# Side-chain swaps in an antibody Fv against a DUF4326 protein

The surface covered by the binder was mostly loop, with a few helix and strand residues. It mixed arginines and aspartates with prolines, glycines and exposed hydrophobic side chains. It belonged to a bacterial DUF4326 domain-containing protein, and the binder was an antibody Fv with heavy (HC) and light (LC) chains. All complexes were modelled and all outcomes predicted from them, with nothing measured.

Target: MTKPKVLRRGGIGVPRDAIYVGRPTKWGNPYVIGRDGTRKAVIQKYRLWLEGNEDLLAALPDLRGKTLTCWCAPRACHADILLEKANA

Starting design: VH: QVQLQQSGPRLVRPSQTLSLTCAISGDSITNSLADWSWIRQSPSRGLEWLGRTLYYYRWINDYAVSVKSRITVNPDTSRNQFTLQLNSVTPEDTALYYCARAKLPNYDSGYALDYWGQGTLVTVSS VL: QSALTQPASVSGSPGQSITISCTGTSSNLGDDNYVSWYQQHPDKAPKVLLYEVSKRASGVSSRFSGSKSGNTASLTISGLQAEDQADYHCSSVDENLGFVFGGGTKLTVL

In silico complex, binder last:
């Protein structure tokens, strides 16, 4: 029934156990579209940043199977990387 | 209320290093919703962003392409301040230097430099 | 020279409306870009007026408004007053250059 996905924070139908992964949480993307590159480039910078962060990698199981929320949905964002890595 | 107070020398010789300090009150240099920038202004070039530092679980620095080989921006959490170092200066580096806080987007908000230091006129000449 | 192009000067009389333009490219003023506007009086640091194209900073009069269409942003000042005489700078975040400013516009109130 419920495959984990990324939804817009505050949107209709967001489960109450959804996890917000935007700023200022530890899951947020420190890179800014425009300043740090295109949307695609900023997401790739986030991937490398996450992969280099042992504390975040160790915390990824907390996200497994959960709906993730951010303000960027449905546009592509760093939450897509988190969803991929947490459910692999 | 956020205030940024600048200090540093006003005269620097060519080939030397320009060093300026920006002390922060009313906010923390580790505020994850802000970054801390240096900007300069000259009649010929207008306002130029030089670089920034920010803390988001780790320190991140970015520099303008035009100065990237010569610039360092260093945070100091114990003094709640950040410094600009610009190496190998020439007379073209003569400008009014500002530090500023930039508000980072955390959802639909935009990027804006909302608090500025008082400015430091630095002259580079022999 | 500047990544964002502004007219060097504009002028208006008290009570009139004026518009200052800021023109860029798709890499800095395209659909996904925001623009900010700064007011700078002589011998003072810039002060943010607008951000996110049209949102006014705290304490900024509703006489200041902003818009963006295509690769051009506009600042409009209605009901022009003597204290509006200042320099005005637009800014955005360029995909390649980072944070960029326009060349600035000197507004004279006659």

Numbering ran sequentially along each chain, not by an antibody scheme. Each step was made on the current lead, the best design up to that point.

Step 1. HC Tyr56 to Phe yielded a binder predicted to grip the target less firmly than the starting design. This CDR-H2 tyrosine had rested against target Arg23, Pro24, Gly28, Pro30 and Trp49, and hydrogen-bonded to the backbone of target Thr25 and Gly28. The variant could not be placed reliably on the target and was dropped. Phenylalanine lacks only the hydroxyl, so that group probably anchored the ring in the target loop.

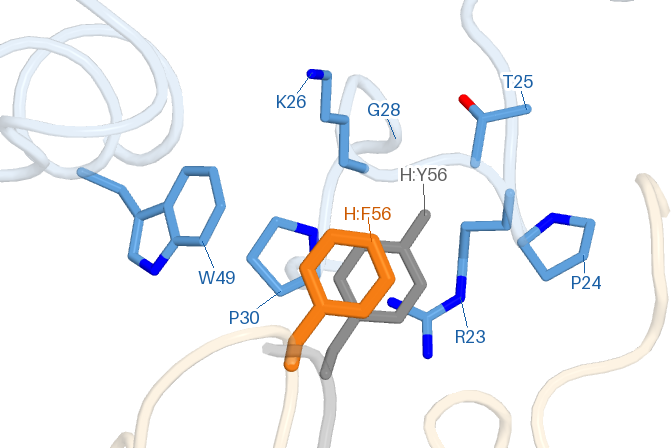
HC Tyr56 to Phe, with the old side chain in gray, the new one in orange, and target residues including Thr25, Gly28 and Pro30 in blue. The close-ups each come from a single predicted structure, whose polar contacts are dashed; a bond that most other predictions lack is treated as absent in the text.

Step 2. HC Tyr57 to Asp was expected to weaken binding greatly. The tyrosine, also in CDR-H2, had lain along target Thr25 and Lys26 and hydrogen-bonded to the backbone of target Pro24. With aspartate, no dependable complex emerged. An acid might in principle pair with the lysine, but this short side chain probably could not replace the ring's surface or reach. Tyrosine stayed.

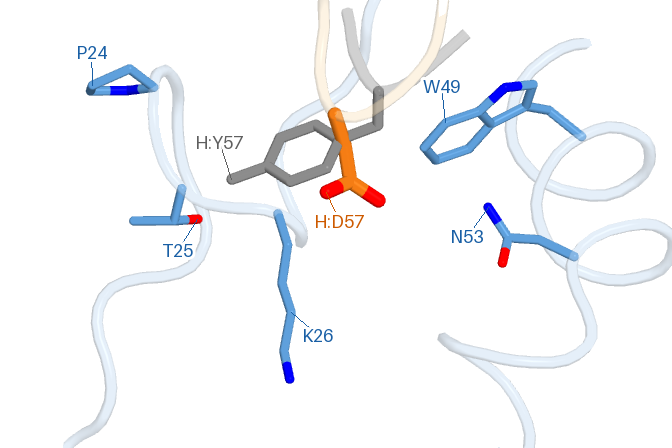
HC Tyr57 to Asp beside target Pro24, Thr25 and Lys26.

Step 3. HC Tyr107 to Val was likely neutral for binding, relative to the current lead. The CDR-H3 tyrosine had leaned on target Trp71, which valine only grazed. Giving up most of that contact had no evident cost, suggesting that the aromatic pairing contributed little. The swap was not kept.

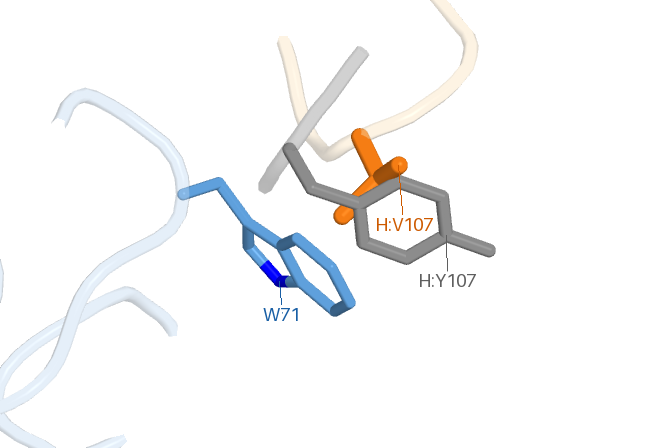
HC Tyr107 to Val beside target Trp71.

Step 4. The HC Arg52 to Gln variant looked, in the model, like a far worse binder than the current lead. The CDR-H2 arginine had formed a salt bridge with target Asp36 while lying against target Arg35, despite their like charges. The variant's placement was uncertain, and it was discarded. Glutamine is shorter and neutral, so losing the salt bridge probably outweighed any relief from repulsion.

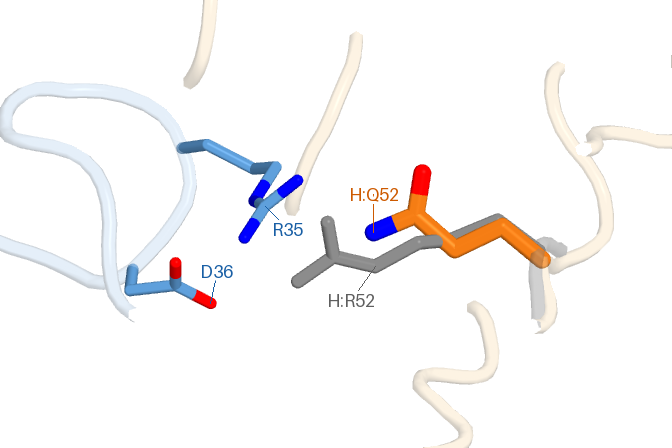
HC Arg52 to Gln with target Arg35 and Asp36.

Step 5. With HC Asn106 to Leu, the design likely ranked above the current lead as a binder. The backbone of this CDR-H3 residue had hydrogen-bonded to target Tyr20, whereas leucine settled against target Arg23. Elsewhere, HC Arg58 gained a salt bridge with target Asp55. Leucine can suit the nonpolar stem of an arginine, but the benefit may equally have come from how the loop sat without asparagine. This variant became the lead.

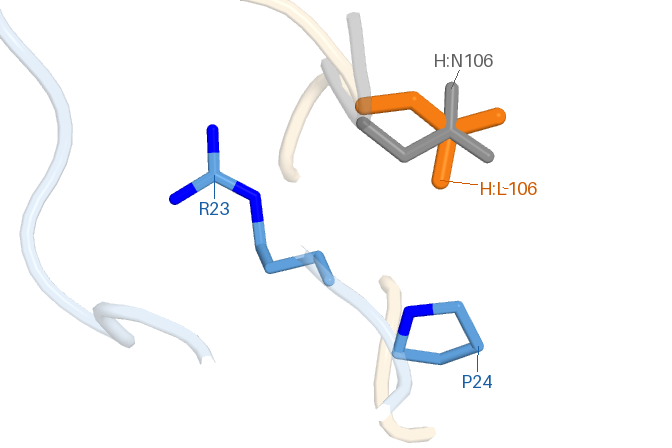
HC Asn106 to Leu near target Arg23 and Pro24.

Step 6. LC Tyr34 to Glu gave a binder predicted to hold the target more firmly than the current lead did. Both side chains at this CDR-L1 position touched target Ile33 and Gly34, and the bridge from HC Arg58 to target Asp55 disappeared, so the contacts did not explain the gain. An acid may have suited the positive charge of nearby target Arg39, although no salt bridge to it appeared. The swap was carried forward.

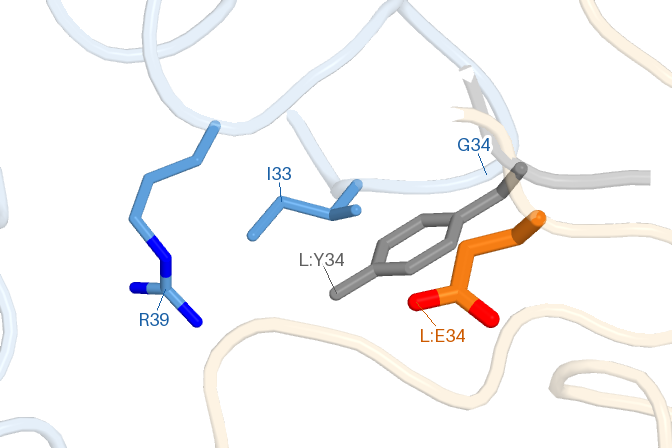
LC Tyr34 to Glu with target Ile33, Gly34 and Arg39.

Step 7. HC Leu106 to Asp, HC Tyr111 to Glu and LC Val53 to Asp were together expected to weaken binding sharply. In CDR-H3, the leucine had contacted target Arg23 and the tyrosine target Arg35, while the CDR-L2 valine had no consistent partner. The variant found no convincing position on the target and was dropped. Acids apparently could not substitute for packing against these arginines, though the loss could not be assigned to any one swap.

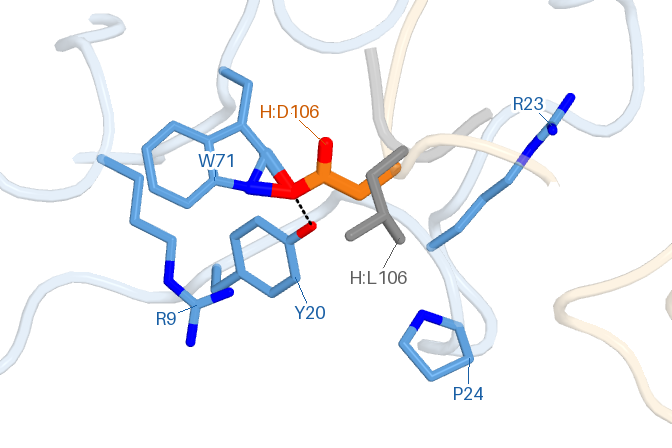
HC Leu106 to Asp among target Tyr20, Arg23, Pro24 and Trp71.

Step 8. HC Asp35 to Tyr was likely very detrimental to binding, relative to the current lead. This CDR-H1 aspartate had made a salt bridge with target Arg35, and the tyrosine variant gave no trustworthy model of the complex. Besides removing the charge, the swap introduced a large ring that may have crowded the space occupied by the target arginine. Aspartate was retained.

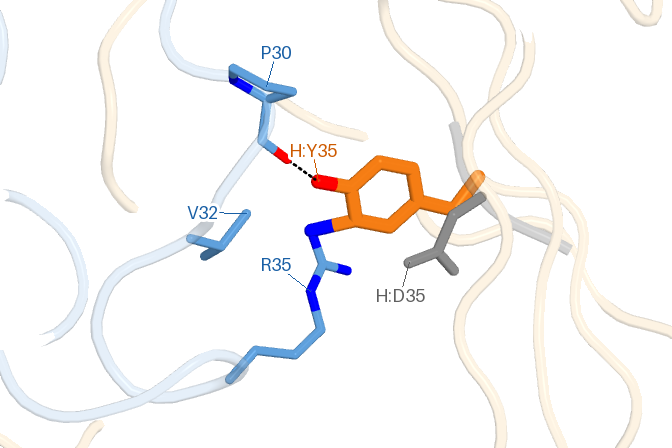
HC Asp35 to Tyr near target Pro30, Val32 and Arg35.

Step 9. The variant combining HC Ile60 to Phe, HC Leu104 to Arg and HC Tyr111 to Gln looked computationally like a much poorer binder than the current lead. The CDR-H2 isoleucine had touched target Pro30. In CDR-H3, the leucine had covered target Pro30 and Val32, and the tyrosine had met target Arg35. The new contacts could not be established with confidence. Added bulk or charge over a nonpolar patch, or the missing tyrosine ring, could each have been responsible. None of the swaps was kept.

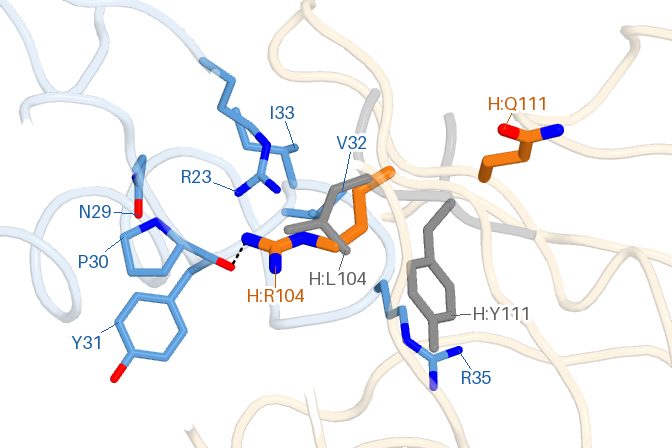
HC Leu104 to Arg and HC Tyr111 to Gln with target Pro30, Val32 and Arg35.

Step 10. With HC Tyr107 to Lys, the design likely ranked alongside the current lead as a binder. Lysine preserved the hydrogen bond from its own backbone to target Arg23 and the contact with target Trp71. It also brought a positive charge near target Arg8, and HC Leu104 lost touch with target Pro30. As with valine, the position seemed tolerant, perhaps because a backbone bond needs no particular side chain. The lead was unchanged.

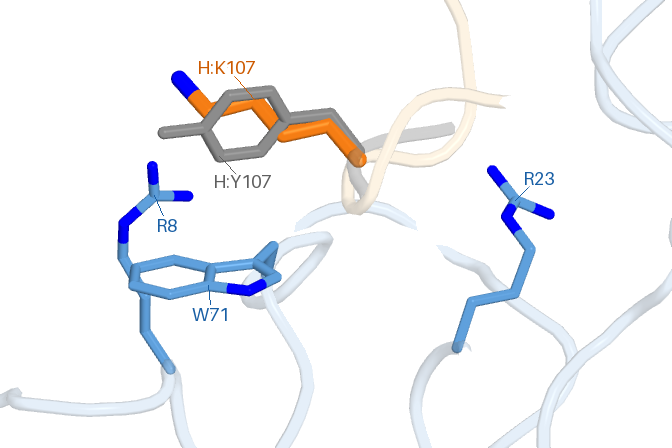
HC Tyr107 to Lys with target Arg8, Arg23 and Trp71.

Step 11. HC Leu106 to Thr produced a binder predicted to grip about as firmly as the current lead. Where leucine had rested on target Arg23, threonine only brushed target Tyr20, Arg23 and Trp71. HC Asp35 also lost its bridge to target Arg35, and HC Leu104 its contact with target Pro30. The tie suggested that the gain in step 5 owed more to removing asparagine than to leucine's packing. Leucine stayed.

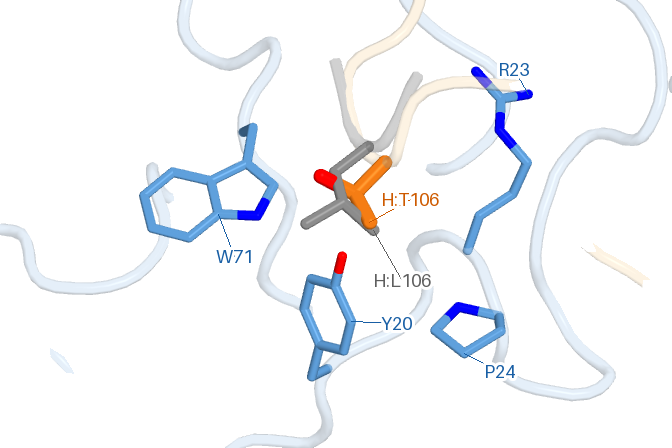
HC Leu106 to Thr near target Tyr20, Arg23 and Trp71.

Step 12. HC Tyr111 to Trp was expected to improve binding. Tyrosine had lain against target Arg35, and tryptophan kept that contact while also reaching target Val32. The broader ring probably offered more surface to both the arginine and the valine. The predicted gain came despite loss of the bridge between HC Asp35 and target Arg35, which pointed to crowding as the likelier problem in step 8. Tryptophan joined the lead.

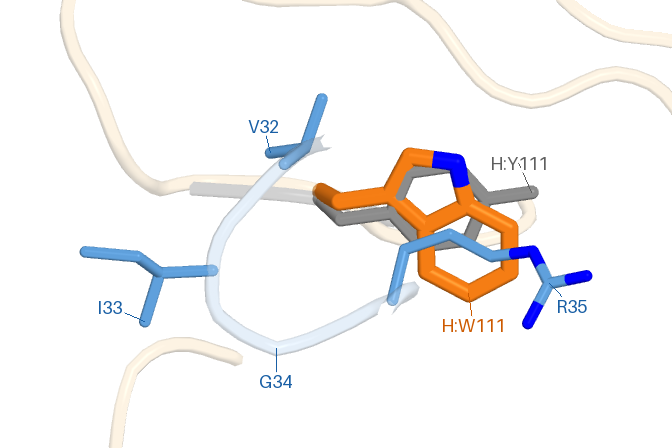
HC Tyr111 to Trp with target Val32 through Arg35.

Step 13. HC Ser109 to Leu was likely highly detrimental to binding, compared with the current lead. Both residues at this CDR-H3 position touched target Ile33. Elsewhere, target Arg35 regained its bridge with HC Asp35 but lost contact with framework HC Trp49. These shifts did not clearly explain so large a drop, though the bigger side chain may have displaced a closely fitted loop. Serine was retained.

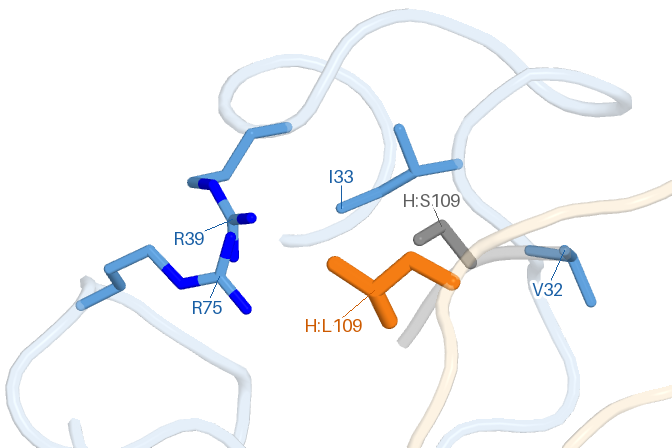
HC Ser109 to Leu near target Val32, Ile33 and Arg39.

Step 14. The variant with HC Lys103 to Tyr, HC Asp108 to Glu and HC Trp111 to Tyr, all in CDR-H3, looked like a far worse binder than the current lead in the prediction. HC position 103 had no stable target contact before or after. Glutamate kept aspartate's packing and backbone-to-backbone hydrogen bond with target Ile33, but lacked its salt bridge to target Arg39. HC Tyr111 still touched target Val32 and Arg35. HC Arg58 lost a hydrogen bond to the backbone of target Gly52, and HC Pro105 lost contact with target Val32. No single cause could be isolated, and the set was dropped.

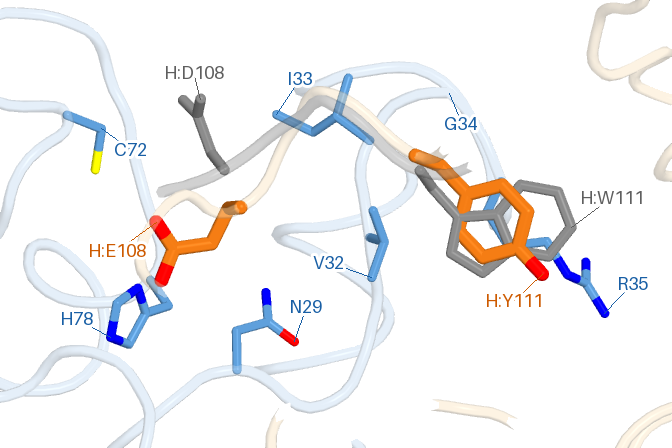
HC Asp108 to Glu and HC Trp111 to Tyr with target Val32, Ile33, Arg35 and Cys72.

Step 15. With HC Ala102 to Gly, HC Tyr107 to Lys and HC Asp108 to Glu, the design likely ranked above the current lead as a binder. HC position 102 made no lasting target contact in either form. Lysine again kept the backbone bond to target Arg23 and the contact with target Trp71, close to the like charge of target Arg8. This time glutamate retained both the interactions with target Ile33 and the bridge to target Arg39, and it also reached target Cys72. HC Asp35 regained its bridge to target Arg35. Glycine may have let CDR-H3 accommodate the longer acid, but the credit belonged to the set, and all three swaps were kept.

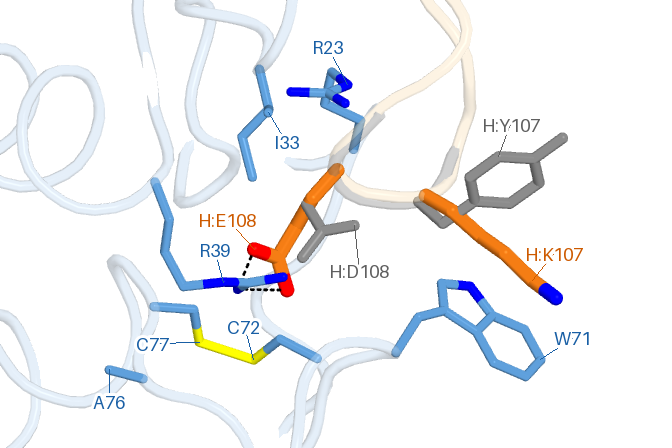
HC Asp108 to Glu and HC Tyr107 to Lys with target Arg23, Ile33, Arg39, Trp71 and Cys72.

The design from step 15 was the best overall, with a confidently modelled interface and far better predicted binding than the start. It carried HC Ala102 to Gly, HC Asn106 to Leu, HC Tyr107 to Lys, HC Asp108 to Glu, HC Tyr111 to Trp and LC Tyr34 to Glu.

Final design: VH: QVQLQQSGPRLVRPSQTLSLTCAISGDSITNSLADWSWIRQSPSRGLEWLGRTLYYYRWINDYAVSVKSRITVNPDTSRNQFTLQLNSVTPEDTALYYCARGKLPLKESGWALDYWGQGTLVTVSS VL: QSALTQPASVSGSPGQSITISCTGTSSNLGDDNEVSWYQQHPDKAPKVLLYEVSKRASGVSSRFSGSKSGNTASLTISGLQAEDQADYHCSSVDENLGFVFGGGTKLTVL

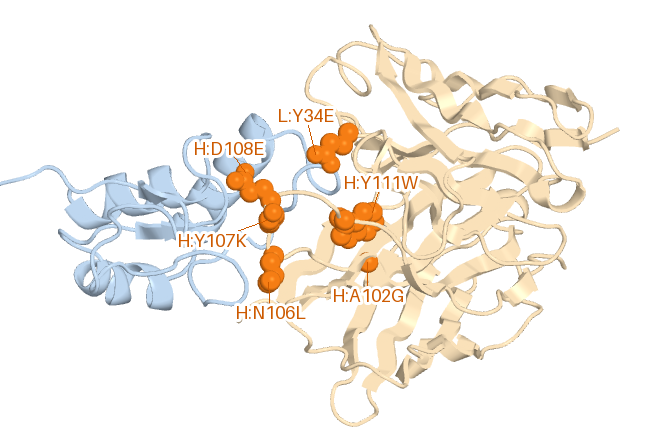
The whole final complex, with the target in pale blue, the binder in pale orange and the side chains that differ from the start as orange spheres.

The predictions favored a binder that held two adjoining stretches of the target. Along target Arg23 to Pro30, they favored tyrosines at HC 56 and 57, which combined ring packing with hydrogen bonds to the target backbone. Nonpolar HC Ile60 and HC Leu104 covered target Pro30 and Val32, though neither was tested alone. Along target Val32 to Arg39, they favored HC Arg52 opposite target Asp36, the small acid HC Asp35 and the broad ring of HC Trp111 around target Arg35, and a small HC Ser109 and acidic LC Glu34 beside target Ile33. HC Glu108, paired with target Arg39, was favored in company with HC Gly102 and HC Lys107.

There was more freedom at HC 106, where leucine and threonine served about equally, and at HC 107, which accepted tyrosine, valine or lysine. The predictions argued against stripping the CDR-H2 hydrogen bonds or salt bridge, adding bulk at HC 35 or 109, and combining swaps that traded the packing residues at HC 104, 106 and 111 for charged or amide side chains.